Student: A loop tryptophan stands out at this site on the mini-circle protein from Nocardioidaceae. How does the starting nanobody meet it?

Target: MTIIDPTQPLEMTPVMDETGTLLSTLDRIRRTFAWKCGGLTDEQLRQRLEPSRITLGWLLKHLAFCEDHYFTAVLADNGYPDVWASYGPGEEGWDWKTEAEDTADGLMALWEGAVARSRRSIAEALAKDGMDTLATNAEWGVEANARRYIADMIEEYARHTGHADLIRESIDGLVGEDPRDG

Starting binder: QVQLVESGGGSVQAGGSLRLSCAASGSTLSNYYVAWFRQAPGKGREGVAVISSGALYRDAVKGRFTISQDNAKNTLYLQMNSLKPEDTAMYYCAAIDPHGSPMSVPIIGMFDYWGQGTQVTVSS

Tutor: That is target Trp140, which lies against binder Phe37, Val50 and Arg58. The binder's CDR3 loop extends over helices bearing target His62, Phe65, His69 and Tyr70. Numbering is sequential along each chain, not by an antibody scheme. All structures and effects on binding here are computed, not measured.

Student: Is the first round, p.Met110Phe/p.Phe111Tyr, harmful or helpful?

Tutor: Helpful, by prediction, so both edits enter the running best. In CDR3, Met110 rests against target His62, whereas Phe110 meets target Phe65 and Pro89, plausible partners for an aromatic ring. Binder position 111 goes from no stable contact to grazing target Pro89 and Trp140. The two contributions cannot be separated.

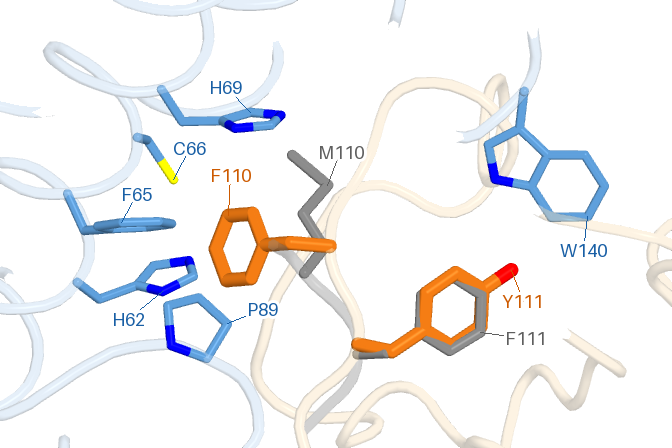
The p.Met110Phe/p.Phe111Tyr edits, with old side chains gray and overlaid on the new pose, new ones orange, and target residues including His62, Phe65 and Pro89 blue. The close-ups each come from a single predicted structure, whose polar contacts are dashed; the discussion ignores those that don't recur across predictions.

Student: True or false: relative to the running best, p.Ala35Glu/p.Ile107Leu would favor binding.

Tutor: False; it is expected to disfavor binding and is dropped. In CDR1, Glu35 touches target Trp140 as alanine does, perhaps at the cost of burying a charge. The pose moves, and CDR3 residue 107 leaves target Trp140 and Val142 for His69 and Tyr70, losing its backbone hydrogen bond to the tryptophan.

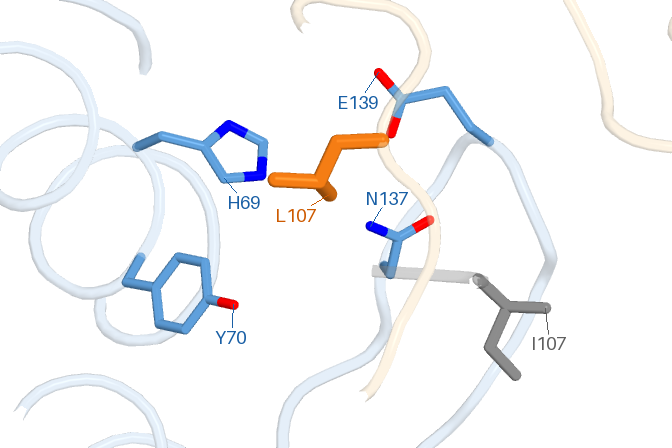
The p.Ile107Leu edit with target His69, Tyr70, Asn137 and Glu139, the old binder overlaid on the new pose.

Student: Does p.Arg58Tyr/p.Ser104Ala tend to improve or spoil binding?

Tutor: It spoils predicted binding badly, and the running best stands. Arg58, in CDR2, lies against target Trp140 and hydrogen-bonds to the backbone of target Glu139, while binder Ser104 bonds to target Glu155. Losing those polar groups may explain it, but the variant has no reliable pose to inspect.

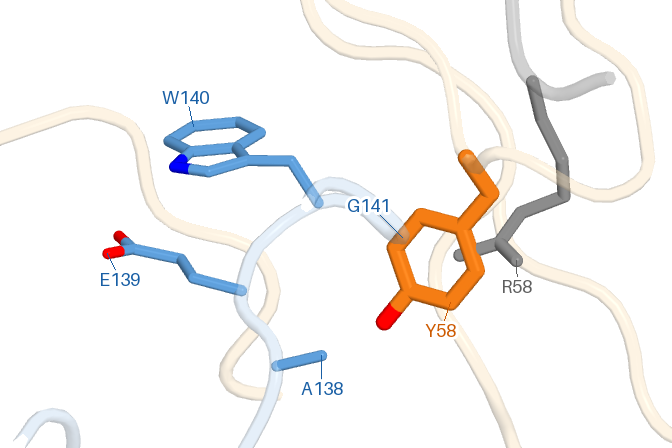
The p.Arg58Tyr edit with target Ala138, Glu139, Trp140 and Gly141.

Student: Is p.Ile107Gln/p.Gly109Asn harmful or helpful?

Tutor: Harmful, as modelled, so neither stays. Binder Ile107 nestles against target Trp140 and Val142, but polar Gln107 only brushes target Asn137 and Trp140, probably giving up hydrophobic packing. Nearby in CDR3, Asn109 loses even glycine's faint contact with target His69 and Tyr70.

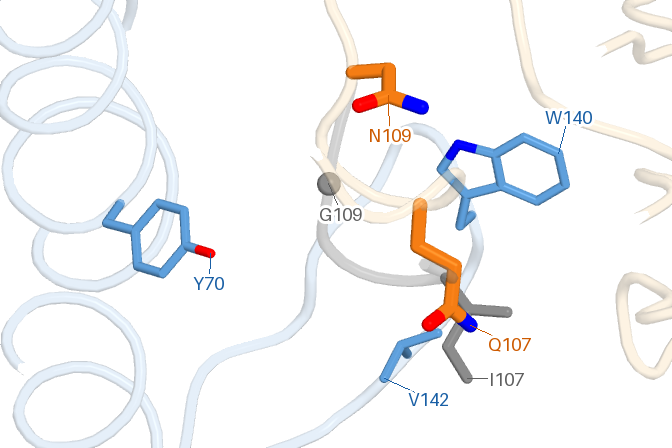
The p.Ile107Gln/p.Gly109Asn edits with target Tyr70, Trp140 and Val142.

Student: True or false: p.Arg58Phe/p.Tyr111Leu would favor binding.

Tutor: False; predicted binding is far worse, and the pair is discarded. No trustworthy pose emerges. Phenylalanine cannot reproduce arginine's hydrogen bond to the target Glu139 backbone, and leucine replaces a ring that only skims target Pro89 and Trp140. Both rounds replacing binder Arg58 go badly, which implicates it without isolating it.

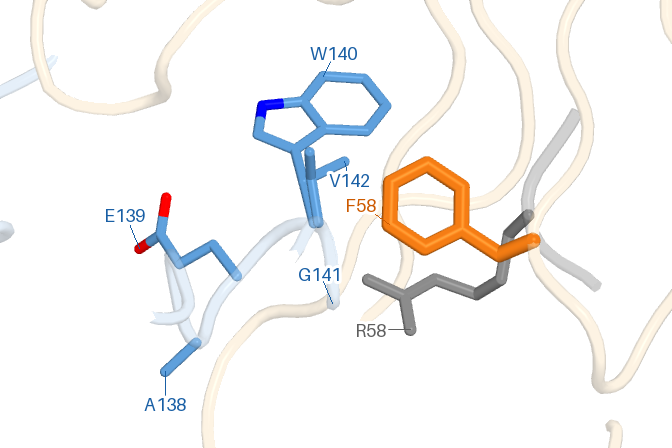
The p.Arg58Phe edit with the target stretch from Ala138 to Val142.

Student: Tell me whether p.Tyr111Trp/p.Tyr113Arg tends to improve or spoil binding.

Tutor: It seems to do neither in the predictions, so the running best is unchanged. Binder Trp111 remains peripheral, brushing target Gly90 and Trp140. At the end of CDR3, Arg113 leans on target Glu92 as tyrosine does, and no salt bridge appears despite the opposite charges.

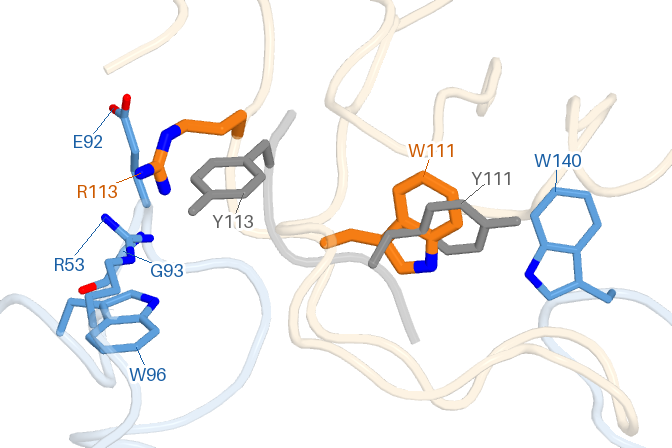
The p.Tyr111Trp/p.Tyr113Arg edits with target Arg53, Glu92, Trp96 and Trp140.

Student: Is p.Gly100Met/p.Ile107Val harmful or helpful?

Tutor: Neither, by computation, and it is not kept. In CDR3, Met100 settles against target Trp58, which glycine only grazes. As the pose shifts, binder residue 107 trades target Trp140 and Val142 for Phe65 and His69, and binder Phe110 loses target Pro89. Gains and losses may cancel.

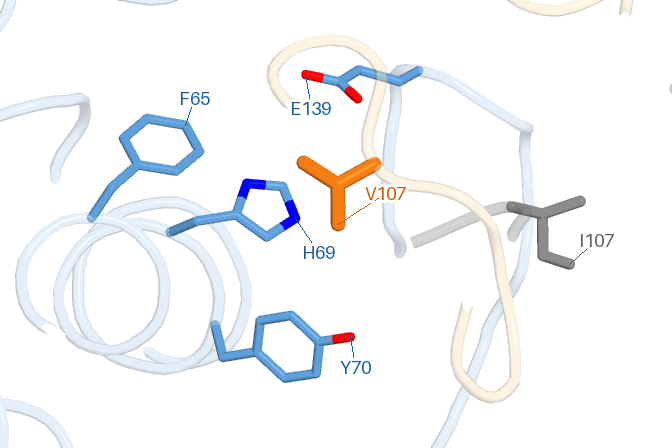
The p.Ile107Val edit with target Phe65, His69 and Tyr70, the old binder overlaid on the new pose.

Student: True or false: p.His99Phe/p.Gly109Ala would favor binding.

Tutor: True, as predicted, and this becomes the running best. CDR3 residue 99 keeps target Ile54 and exchanges target Trp96 for Arg53, whose long side chain can suit a ring. Binder Ala109 meets target Phe65 and Pro89, so a methyl group may fit where asparagine does not. The pose also changes, leaving binder Ile107 against target Phe65, His69 and Tyr70, and binder Phe110 against target His62, Phe65 and Cys66.

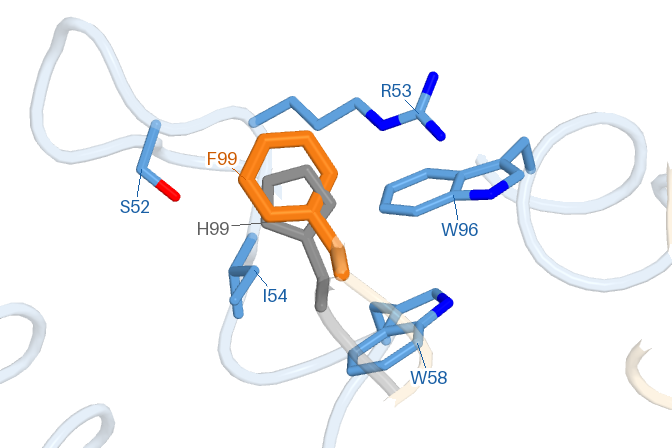
The p.His99Phe edit with target Arg53, Ile54, Trp58 and Trp96.

Student: Would p.Ala35Tyr/p.Ile108Leu tend to improve or spoil binding?

Tutor: It is predicted to spoil it severely and is rejected. Binder Tyr35 presses on target Trp140, which alanine now scarcely reaches, and its bulk may be why the pose moves. In CDR3, Ile108 holds target Glu139 through packing and a backbone hydrogen bond, whereas Leu108 merely grazes target His69.

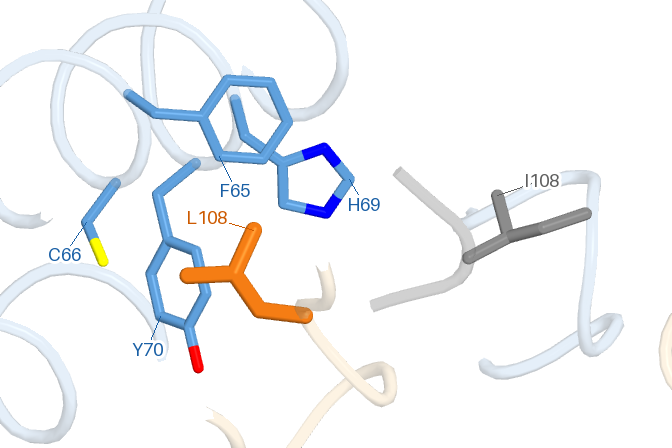
The p.Ile108Leu edit with target Phe65, Cys66, His69 and Tyr70, the old binder overlaid on the new pose.

Student: Is p.Leu56Lys/p.Phe110Tyr harmful or helpful?

Tutor: Harmful, the predictions say, so the running best holds. In CDR2, Lys56 loses leucine's light touch on target Trp140 and Val142. Binder Tyr110 hydrogen-bonds to target His62 and swaps target Cys66 for Trp94, but binder Ser104 loses its bond to target Asp152. Accommodating the hydroxyl may cost more than it returns.

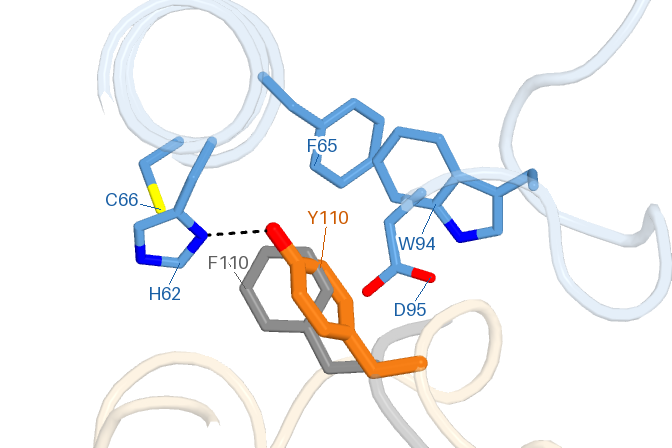
The p.Phe110Tyr edit with target His62, Phe65, Cys66 and Trp94.

Student: True or false: p.Tyr57Asp/p.Phe110Ile would favor binding.

Tutor: False; it strongly disfavors modelled binding and is set aside. Tyr57, in CDR2, only skims target Val142, while binder Phe110 sits against target His62, Phe65 and Cys66. Isoleucine may fill that space poorly, but without a dependable pose this is conjecture.

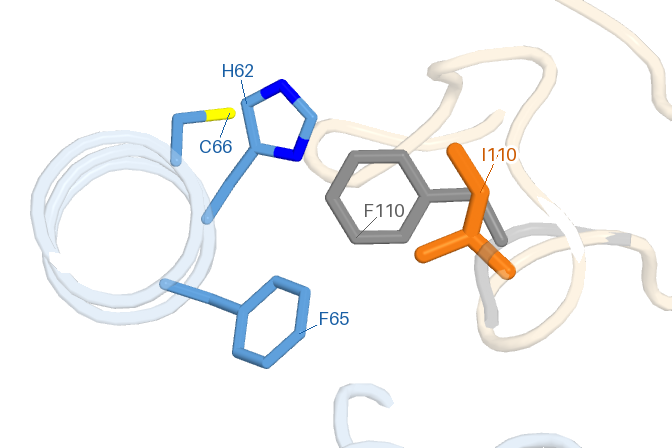
The p.Phe110Ile edit with target His62, Phe65 and Cys66, the variant overlaid on the earlier pose.

Student: Does p.Phe99Met/p.Ile107Leu tend to improve or spoil binding?

Tutor: It spoils computed binding greatly, and neither edit is retained. Binder Met99 keeps target Ile54 but loses Arg53, and binder Leu107 keeps target His69 and Tyr70 but loses Phe65. Those modest changes do not fully explain so large a drop.

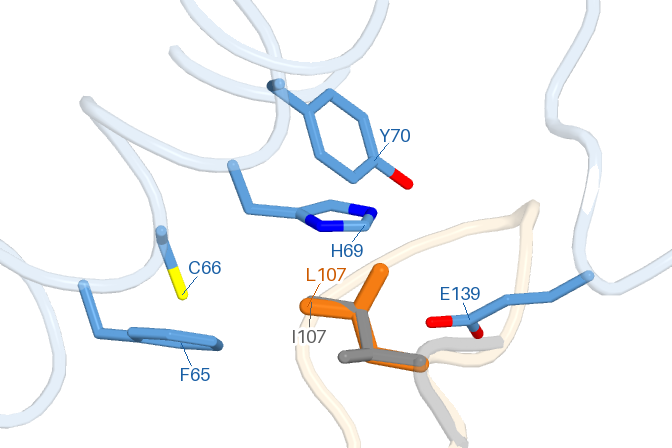
The p.Ile107Leu edit with target Phe65, Cys66, His69 and Tyr70.

Student: Is p.Val105Ser/p.Phe110Arg harmful or helpful?

Tutor: Very harmful, by prediction, so it is dropped. In CDR3, Val105 touches target Asn137, Trp140 and Val142 and makes a backbone bond to target Tyr70; Ser105 has no lasting contact. In a shifted pose, binder Arg110 keeps target Phe65 but leaves His62 and Cys66 for His69 and a hydrogen bond to Tyr87. Both edits remove hydrophobic side chains, a likely cost.

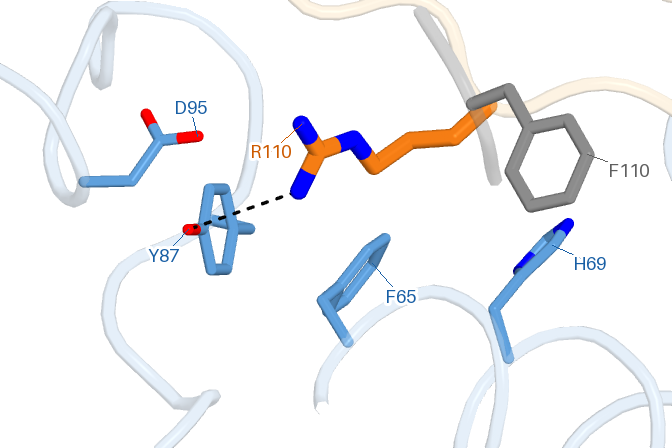
The p.Phe110Arg edit with target Phe65, His69 and Tyr87, the old binder overlaid on the new pose.

Student: True or false: p.Phe99Tyr/p.Pro106Leu would favor binding.

Tutor: True, as modelled, and both join the running best. Binder Tyr99 preserves the contacts with target Arg53 and Ile54. In CDR3, Leu106 keeps proline's contact with target Trp140, adds Val142, and moves its backbone hydrogen bond from Trp140 to Asn137. Wider hydrophobic coverage may outweigh contacts lost by binder Met103 and Ser104, though either edit could be responsible.

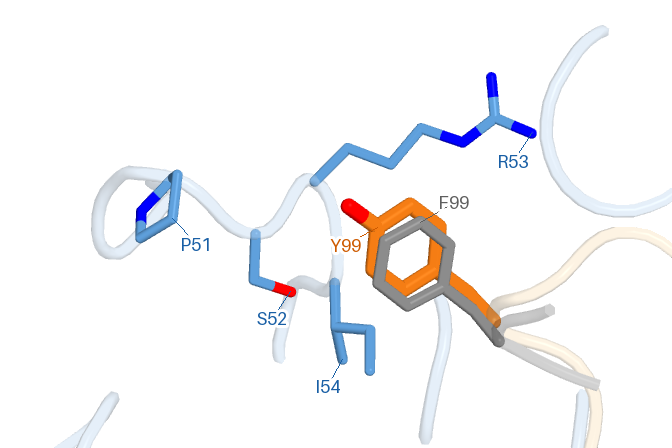
The p.Phe99Tyr edit with target Pro51, Ser52, Arg53 and Ile54.

Student: Tell me whether p.Ser101Arg/p.Leu106Ile tends to improve or spoil binding.

Tutor: It tends to spoil predicted binding and is not adopted. In CDR3, Arg101 exchanges serine's hydrogen bond to target Glu156 for a salt bridge with target Asp95 and contact with Trp58 and His62. Binder Ile106 gains a backbone bond to target Trp140 but loses Val142, and binder Asp112 loses its bond to target Gly93. The gains apparently fail to compensate.

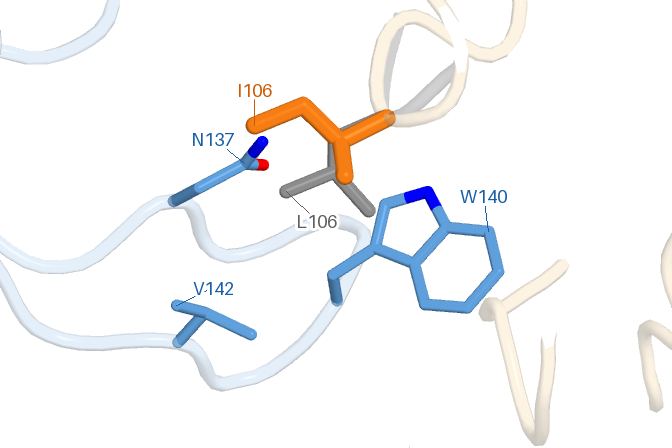
The p.Leu106Ile edit with target Asn137, Trp140 and Val142.

Student: Which design is best overall?

Tutor: The one carrying p.His99Tyr/p.Pro106Leu/p.Gly109Ala/p.Met110Phe/p.Phe111Tyr. It is predicted to bind far better than the start, with moderate confidence in its interface.

Final binder: QVQLVESGGGSVQAGGSLRLSCAASGSTLSNYYVAWFRQAPGKGREGVAVISSGALYRDAVKGRFTISQDNAKNTLYLQMNSLKPEDTAMYYCAAIDPYGSPMSVLIIAFYDYWGQGTQVTVSS

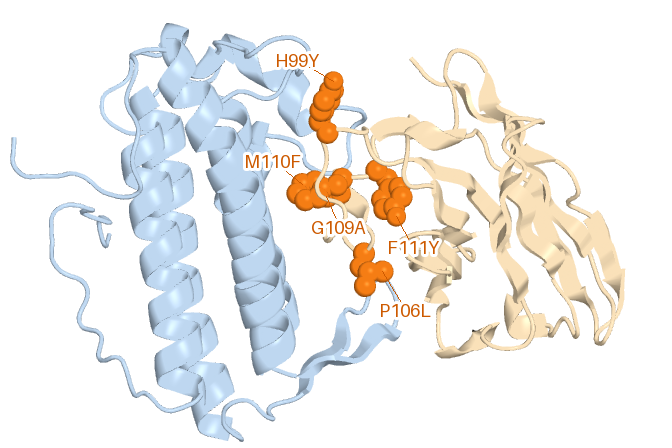
The whole final complex, with the target pale blue, the binder pale orange and side chains that differ from the start as orange spheres.

Student: What does this target want from a binder?

Tutor: Since edits come in pairs, each preference is an inference. The predictions favor surrounding target Trp140 with binder Phe37, Val50, Leu106, a small Ala35, and Arg58, which also hydrogen-bonds to the neighboring target backbone. Binder Gly47 and Ile108 hold target Glu139 through their backbones.

Against the target helices, they favor a beta-branched hydrophobic residue at binder position 107, alanine at 109 and phenylalanine at 110. Beside target Arg53 and Ile54, they favor phenylalanine or tyrosine at binder position 99.

In the binder, they argue against aromatic replacements for Arg58, bulk or charge at 35, leucine at 107 or 108, and more polar side chains at 105, 107, 109 or 110. A new hydrogen bond or salt bridge does not ensure better predicted binding when existing packing is lost.